Q: What chemical problem does this site pose for a binder?

A: The target, a bacterial YCII-related domain-containing protein, mixes exposed leucines and isoleucines with glutamates across helices and strands. A binder must cover the greasy patches while leaving the charges a partner or access to water. The structures and outcomes here are all computational predictions, not measurements.

Q: The target sequence is: MYIVNLNYIKEVSEVEKHLEEHIKFLEKYYEMGKFICSGRKNPRTGGVILLNAESLSEVEKIILEDPFNINEIAEYEITEFFPTKYNKNFKIFVE

The starting binder, a nanobody, is: QVQLQESGGGLVQAGGSLRLSCAASGSDSDIAFMGWYRQAPGKEREQVAGITVFGIIAYADSVKGRFTISRDNDTVYLQMNSLKPEDTAVYYCAARPWGQLTSGGRNLYWGQGTQVTVSS

Modelled complex:
Amino acid sequence: MYIVNLNYIKEVSEVEKHLEEHIKFLEKYYEMGKFICSGRKNPRTGGVILLNAESLSEVEKIILEDPFNINEIAEYEITEFFPTKYNKNFKIFVE
Amino acid sequence: QVQLQESGGGLVQAGGSLRLSCAASGSDSDIAFMGWYRQAPGKEREQVAGITVFGIIAYADSVKGRFTISRDNDTVYLQMNSLKPEDTAVYYCAARPWGQLTSGGRNLYWGQGTQVTVSS
Repeated sequence: MYIVNLNYIKEVSEVEKHLEEHIKFLEKYYEMGKFICSGRKNPRTGGVILLNAESLSEVEKIILEDPFNINEIAEYEITEFFPTKYNKNFKIFVE
Repeated sequence: QVQLQESGGGLVQAGGSLRLSCAASGSDSDIAFMGWYRQAPGKEREQVAGITVFGIIAYADSVKGRFTISRDNDTVYLQMNSLKPEDTAVYYCAARPWGQLTSGGRNLYWGQGTQVTVSS
């Protein structure tokens, strides 16, 4: 399971120009069952995506499809972790 | 270590066209991203266009409809049409190998640049 931490490297006004296409990218991967949840950080310095993927290479492929990546809106930090403890209602996302 | 070689710059009249090319070599892994950047005297370097290994493309607003980026393996091209004097700059090729996102950064390798001069 992966945490993708996005940090904005441009002003929020530039972020907003690409936000609609970023949301379409998110919707694609929610529909595929890869994305578990995502949200804006507080303060609004970026976002976080929690996802399932088969490998780190798959995560990097997904990131290349993000409009925020090619337009240089955000930098990405990827953390892989293995859920060993979780709320019973989260079990459906644990492989 | 990625090495980048630009070509195709020069002097052109306003309204003219140029085609830039850049070949990447020396990478042990596939090149995930290639792009063109430019820097005019006294200005910051700006992204002109980018293309991923999967064919995802982005353009700066100032060049949309006039410039076309394309890619063939590890060679990237920039077709520049309807050139204007404000397009005068040094144009840089840049590339990012696959796997660089795990380092928490954007590690771009840079070419030495090619001069584009558009006369009025």

Numbering is sequential along each chain, and replacements are always in the binder. Gain, loss or no change from glycine 99 to valine with leucine 101 to phenylalanine?

A: A large predicted loss. In CDR3, Gly99's backbone hydrogen-bonds to target Glu60, and Leu101 lies against Glu60 and Ile63. The bulkier pair may crowd this helix, but the variant has no reliable placement to inspect.

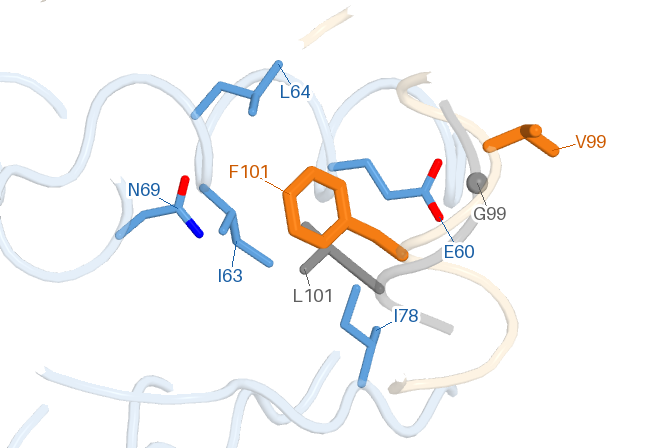
Binder replacements glycine 99 to valine and leucine 101 to phenylalanine near target Glu60 and Ile63, with old side chains gray, new ones orange and target residues blue. Each close-up shows one of several predicted models, with close polar atoms joined by dashes; a bond that most other predictions lack is treated as absent in the text.

Q: How would you describe the impact of isoleucine 57 to valine, alanine 58 to serine and arginine 96 to lysine?

A: Strongly negative, most likely. Originally Ala58 rests on target Ile70, Ile57 grazes it, and Arg96 skims target Leu64 and Asn69. Serine may suit that greasy contact poorly, though the uncertain complex singles out no replacement.

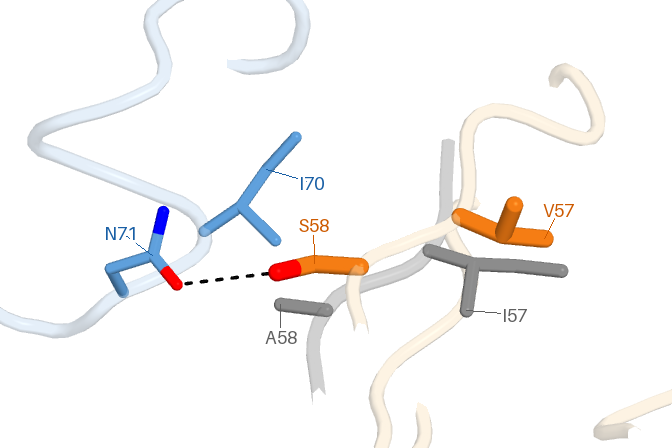
Alanine 58 to serine and isoleucine 57 to valine near target Ile70 and Asn71.

Q: Does isoleucine 56 to threonine weaken or strengthen the association?

A: It is predicted to weaken it. This CDR2 isoleucine spans target Glu65 and Ile70, while threonine keeps only Ile70. The smaller, more polar side chain probably covers less of the patch.

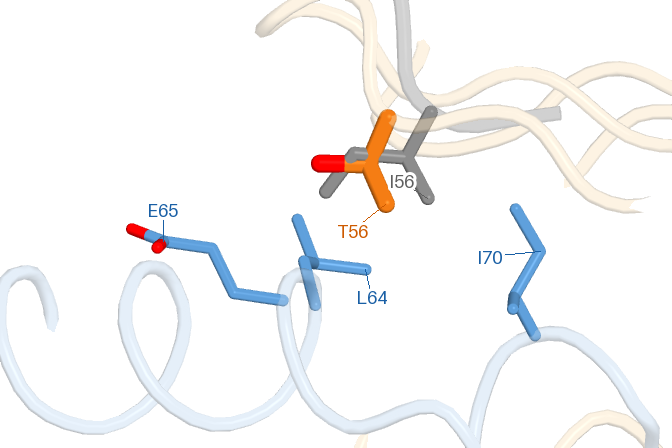
Isoleucine 56 to threonine near target Glu65 and Ile70.

Q: Tell me what leucine 101 to glutamine does to affinity.

A: It lowers predicted affinity. Leucine nestles against target Glu60 and Ile63, whereas glutamine merely brushes Glu60. An amide seems a poor substitute for that hydrocarbon contact.

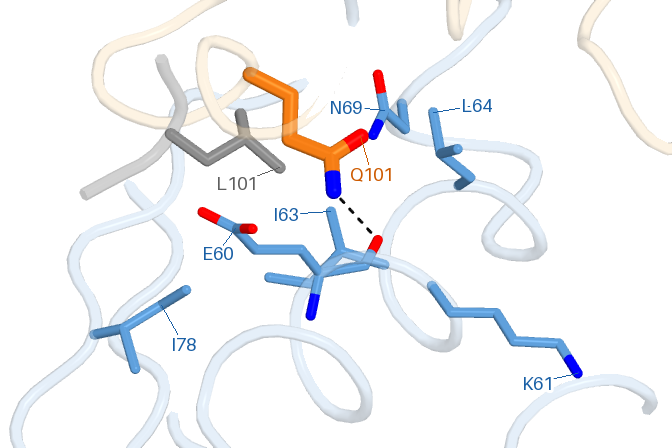
Leucine 101 to glutamine near target Glu60 and Ile63.

Q: How does the variant with alanine 32 to methionine, glycine 50 to isoleucine and threonine 52 to leucine fare against the best design so far?

A: Far worse in the prediction. Ala32, in CDR1, meets target Leu64. Gly50 grazes target Ile70, and Thr52 grazes both. Three enlargements may overfill this space, although no dependable arrangement emerges to show it.

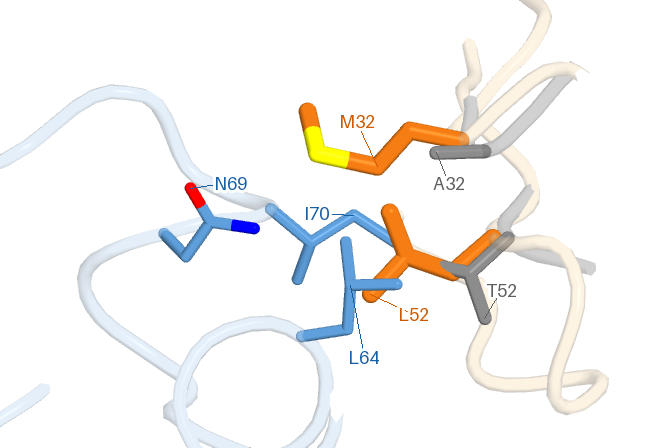
Threonine 52 to leucine and alanine 32 to methionine near target Leu64 and Ile70, with the variant overlaid on the earlier design's pose.

Q: Gain, loss or no change from isoleucine 56 to aspartate, glycine 99 to arginine and glycine 104 to proline?

A: Essentially no predicted change, so the starting design stays. Asp56 only skims target Glu65 and Ile70, and Arg99 loses glycine's bond to Glu60. However, Pro104 settles against target Asn69, Glu72, Ala74 and Glu75, where glycine had little contact, and binder Arg96 gains a salt bridge to Glu72. Gains and losses may cancel.

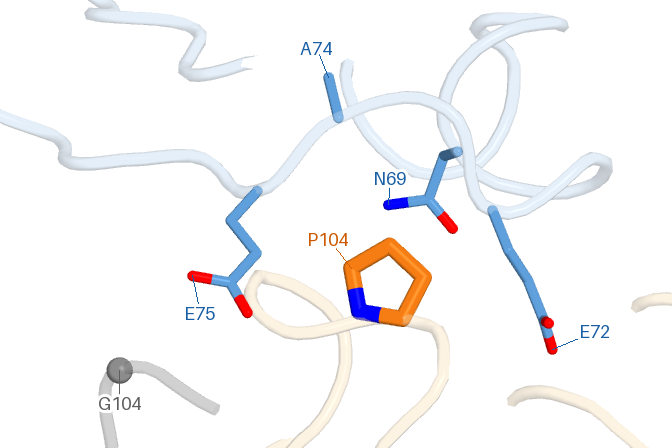
Glycine 104 to proline near target Asn69, Glu72, Ala74 and Glu75, with the old binder overlaid on the new pose.

Q: What is the impact of phenylalanine 33 to histidine, isoleucine 51 to leucine and isoleucine 56 to valine?

A: Very negative, most likely, leaving the binder's position unresolved. Phe33 and Ile56 both press on target Ile70, with Ile51 at the fringe. A more polar ring and a shorter side chain could erode that cluster together.

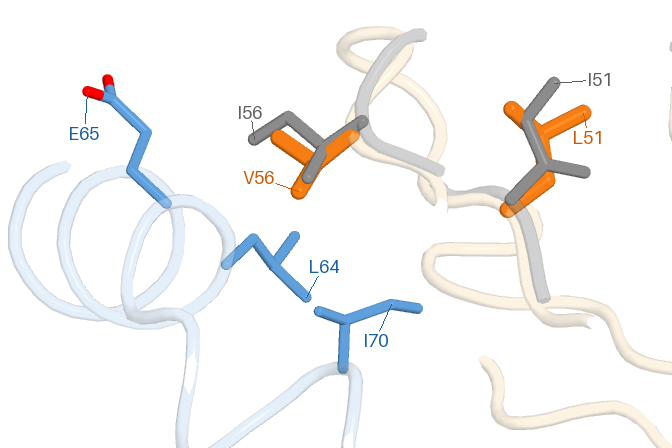
Isoleucine 56 to valine and isoleucine 51 to leucine near target Leu64, Glu65 and Ile70.

Q: Does isoleucine 56 to threonine with threonine 102 to arginine weaken or strengthen the association?

A: It weakens the modelled association. Position 56 loosens against target Glu65 and Ile70, and position 102 against target Leu56. Thr56 is unfavorable alone, so arginine's share is unclear.

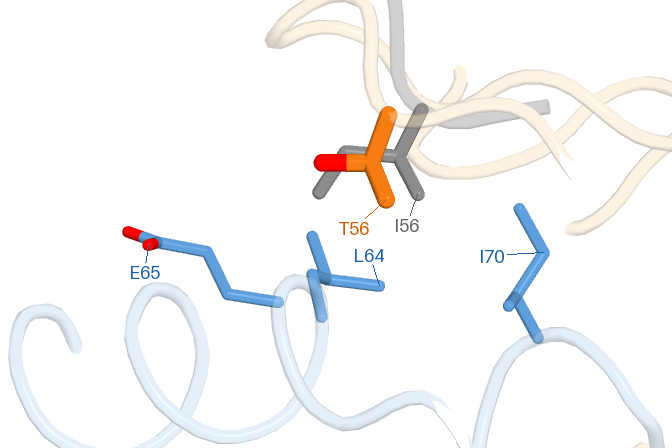
Isoleucine 56 to threonine near target Leu64, Glu65 and Ile70.

Q: What does alanine 58 to phenylalanine do to affinity?

A: It sharply lowers predicted affinity, with no convincing fit. Alanine's methyl group sits directly against target Ile70, and there is probably no room for a ring.

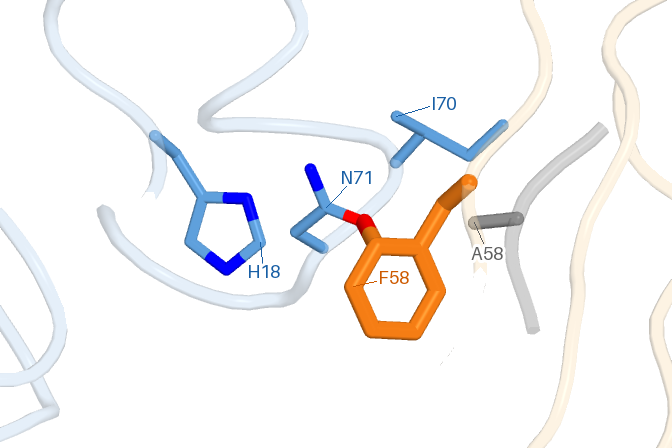
Alanine 58 to phenylalanine near target His18, Ile70 and Asn71.

Q: How does alanine 32 to aspartate with phenylalanine 54 to tyrosine fare?

A: Far worse, by prediction. Both original residues touch target Leu64, and Phe54 also reaches Lys61. Adding a charge and a hydroxyl beside leucine could be costly, but the placement is too doubtful to separate them.

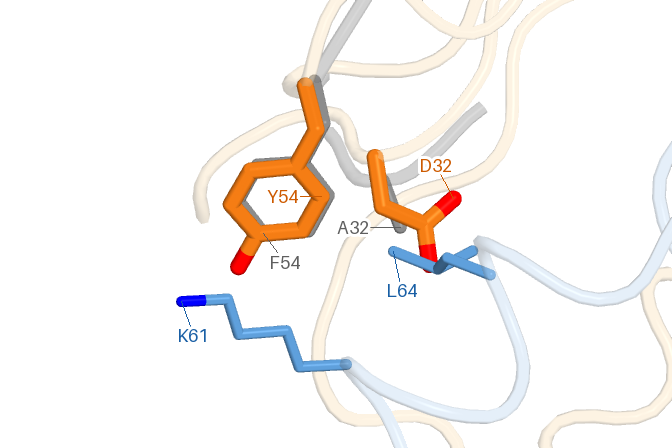
Phenylalanine 54 to tyrosine and alanine 32 to aspartate near target Lys61 and Leu64.

Q: Gain, loss or no change from threonine 52 to valine with isoleucine 56 to alanine?

A: A predicted loss. Val52 makes firmer contact with target Leu64, but Ala56 gives up Glu65 and hardly reaches Ile70. Binder Phe33 also leaves Ile70, so the thinner cover there likely outweighs the gain.

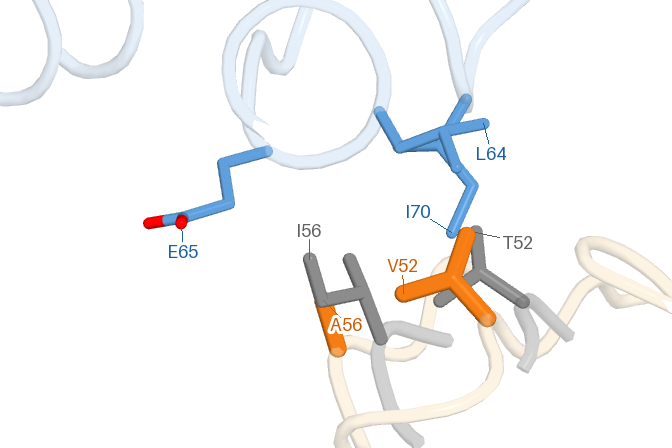
Isoleucine 56 to alanine and threonine 52 to valine near target Leu64, Glu65 and Ile70.

Q: How would you describe the impact of tryptophan 98 to phenylalanine, serine 103 to isoleucine and leucine 108 to lysine?

A: Positive, most likely, and this becomes the best design so far. Phe98 keeps tryptophan's contacts with target Glu60, Lys61 and Leu64. Where serine had no stable contact, Ile103 meets target Glu60, Ile63 and Ile78 and pairs its backbone with Tyr76. Lys108 turns a glancing contact with target Glu72 into a salt bridge.

Binder Leu101 also shifts from Glu60 and Ile63 to target Leu56, bonding backbone to backbone with Ile78. CDR3 appears to engage the strand's edge, though no single replacement can take the credit.

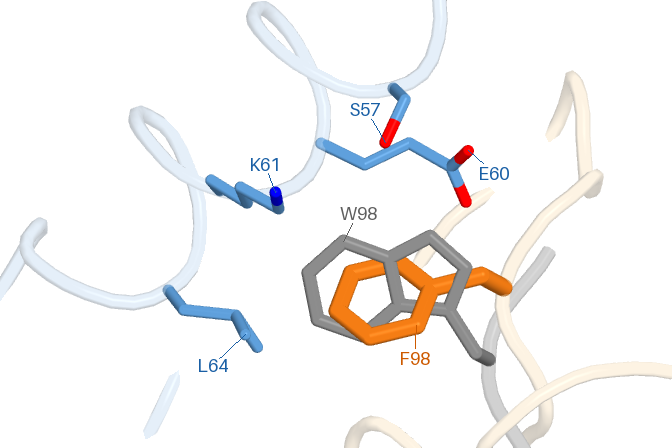
Tryptophan 98 to phenylalanine near target Glu60, Lys61 and Leu64.

Q: Does leucine 101 to threonine with threonine 102 to leucine weaken or strengthen the association?

A: It is expected to strengthen it, and both carry forward. Thr101 preserves the contact with target Leu56 and the backbone bond to Ile78, while position 102 moves from target Glu75 to Glu77. Threonine's branched shape favors extended backbones and may suit this pairing, but the two effects are not separated.

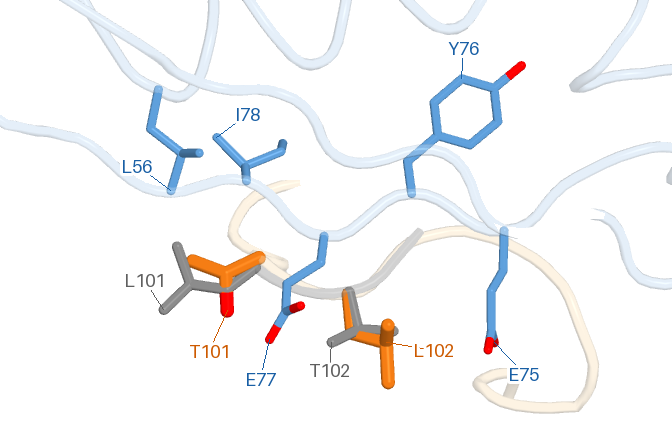
Leucine 101 to threonine and threonine 102 to leucine near target Leu56, Glu75, Glu77 and Ile78.

Q: Tell me what alanine 58 to isoleucine with glycine 99 to tyrosine does to affinity.

A: It greatly lowers predicted affinity, and no trustworthy complex forms. Ala58 adjoins target Ile70, and Gly99 bonds to Glu60. Crowding at 58 would echo the phenylalanine result, though tyrosine may contribute.

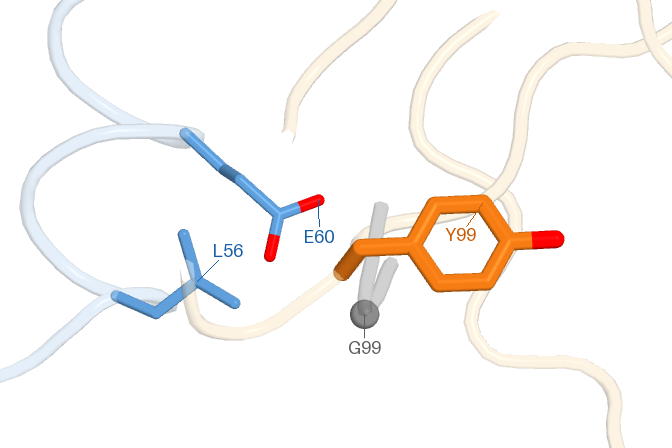
Glycine 99 to tyrosine near target Leu56 and Glu60, with the variant overlaid on the earlier design's pose.

Q: How does phenylalanine 98 to arginine with glutamine 100 to asparagine compare with the best design so far?

A: It is predicted to fare far worse. Arg98 gains a salt bridge to target Glu60 but abandons the ring's contacts with Lys61 and Leu64. Asn100 loses glutamine's backbone bond to Glu60, and binder Ile56 slips off target Ile70. New hydrogen bonds elsewhere apparently cannot compensate.

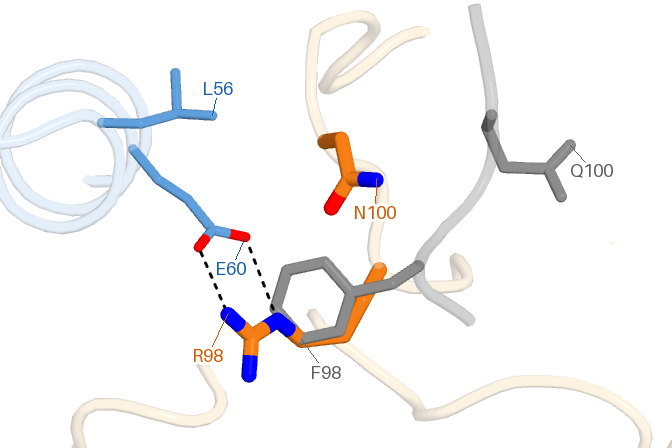
Phenylalanine 98 to arginine and glutamine 100 to asparagine near target Leu56 and Glu60, with the old binder overlaid on the new pose.

Q: Gain, loss or no change from leucine 102 to lysine?

A: A predicted gain, which is kept. Both residues lie along target Glu77, while binder Ile103 loses its contact with Glu60. Positive charge plausibly suits this acidic strand, although no salt bridge appears at 102.

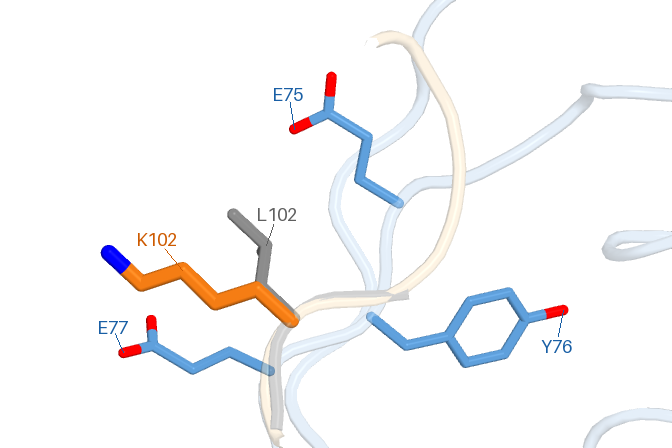
Leucine 102 to lysine near target Glu75, Tyr76 and Glu77.

Q: What is the impact of glutamine 100 to glycine?

A: Strongly negative, most likely. The backbone bond to target Glu60 survives, but binder Arg96 loses its salt bridge to Glu60, Phe98 leaves target Lys61, and Thr52 leaves target Leu64. Despite some new contacts, glycine's flexibility may unsettle the loop.

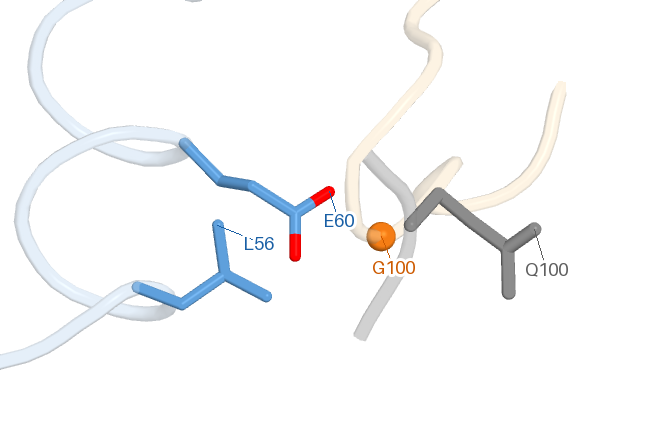
Glutamine 100 to glycine near target Leu56 and Glu60.

Q: Which design is best overall?

A: The one carrying Phe98, Thr101, Lys102, Ile103 and Lys108, all in CDR3. It is predicted to bind far better than the start, with a confidently modelled interface.

Its sequence is: QVQLQESGGGLVQAGGSLRLSCAASGSDSDIAFMGWYRQAPGKEREQVAGITVFGIIAYADSVKGRFTISRDNDTVYLQMNSLKPEDTAVYYCAARPFGQTKIGGRNKYWGQGTQVTVSS

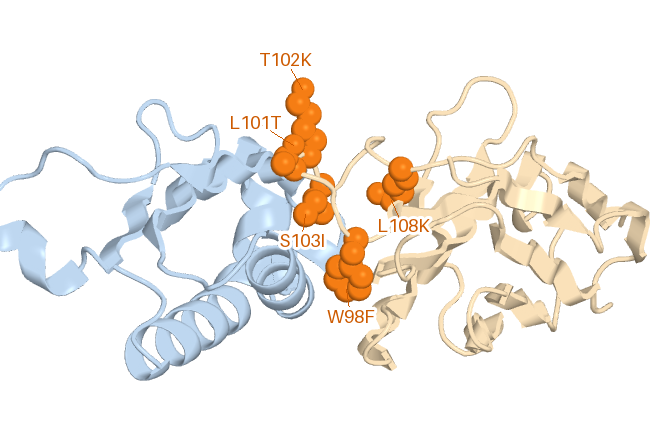
The final complex, with the target pale blue, the binder pale orange and side chains that differ from the start as orange spheres.

Q: What does this target want from a binder?

A: The predictions favor close hydrophobic cover of target Leu64 by binder Ala32, Phe54 and Phe98, and of target Ile70 by Phe33, Ile56 and a small Ala58.

They also favor polar partners for the glutamates. Target Glu60 takes binder Arg96 and the backbones of Gly99 and Gln100, while target Glu72 takes Lys108 and framework Tyr37. Along the strand, the binder's branched Thr101 and Ile103 pair their backbones with target Ile78 and Tyr76, and Lys102 lies beside Glu77.

The clearest things to avoid are a bulky ring at binder position 58, a smaller polar residue at 56 and glycine at 100. With less certainty, because those replacements come in groups, the predictions also discourage enlarging Gly99 or trading the ring at 98 for a charge.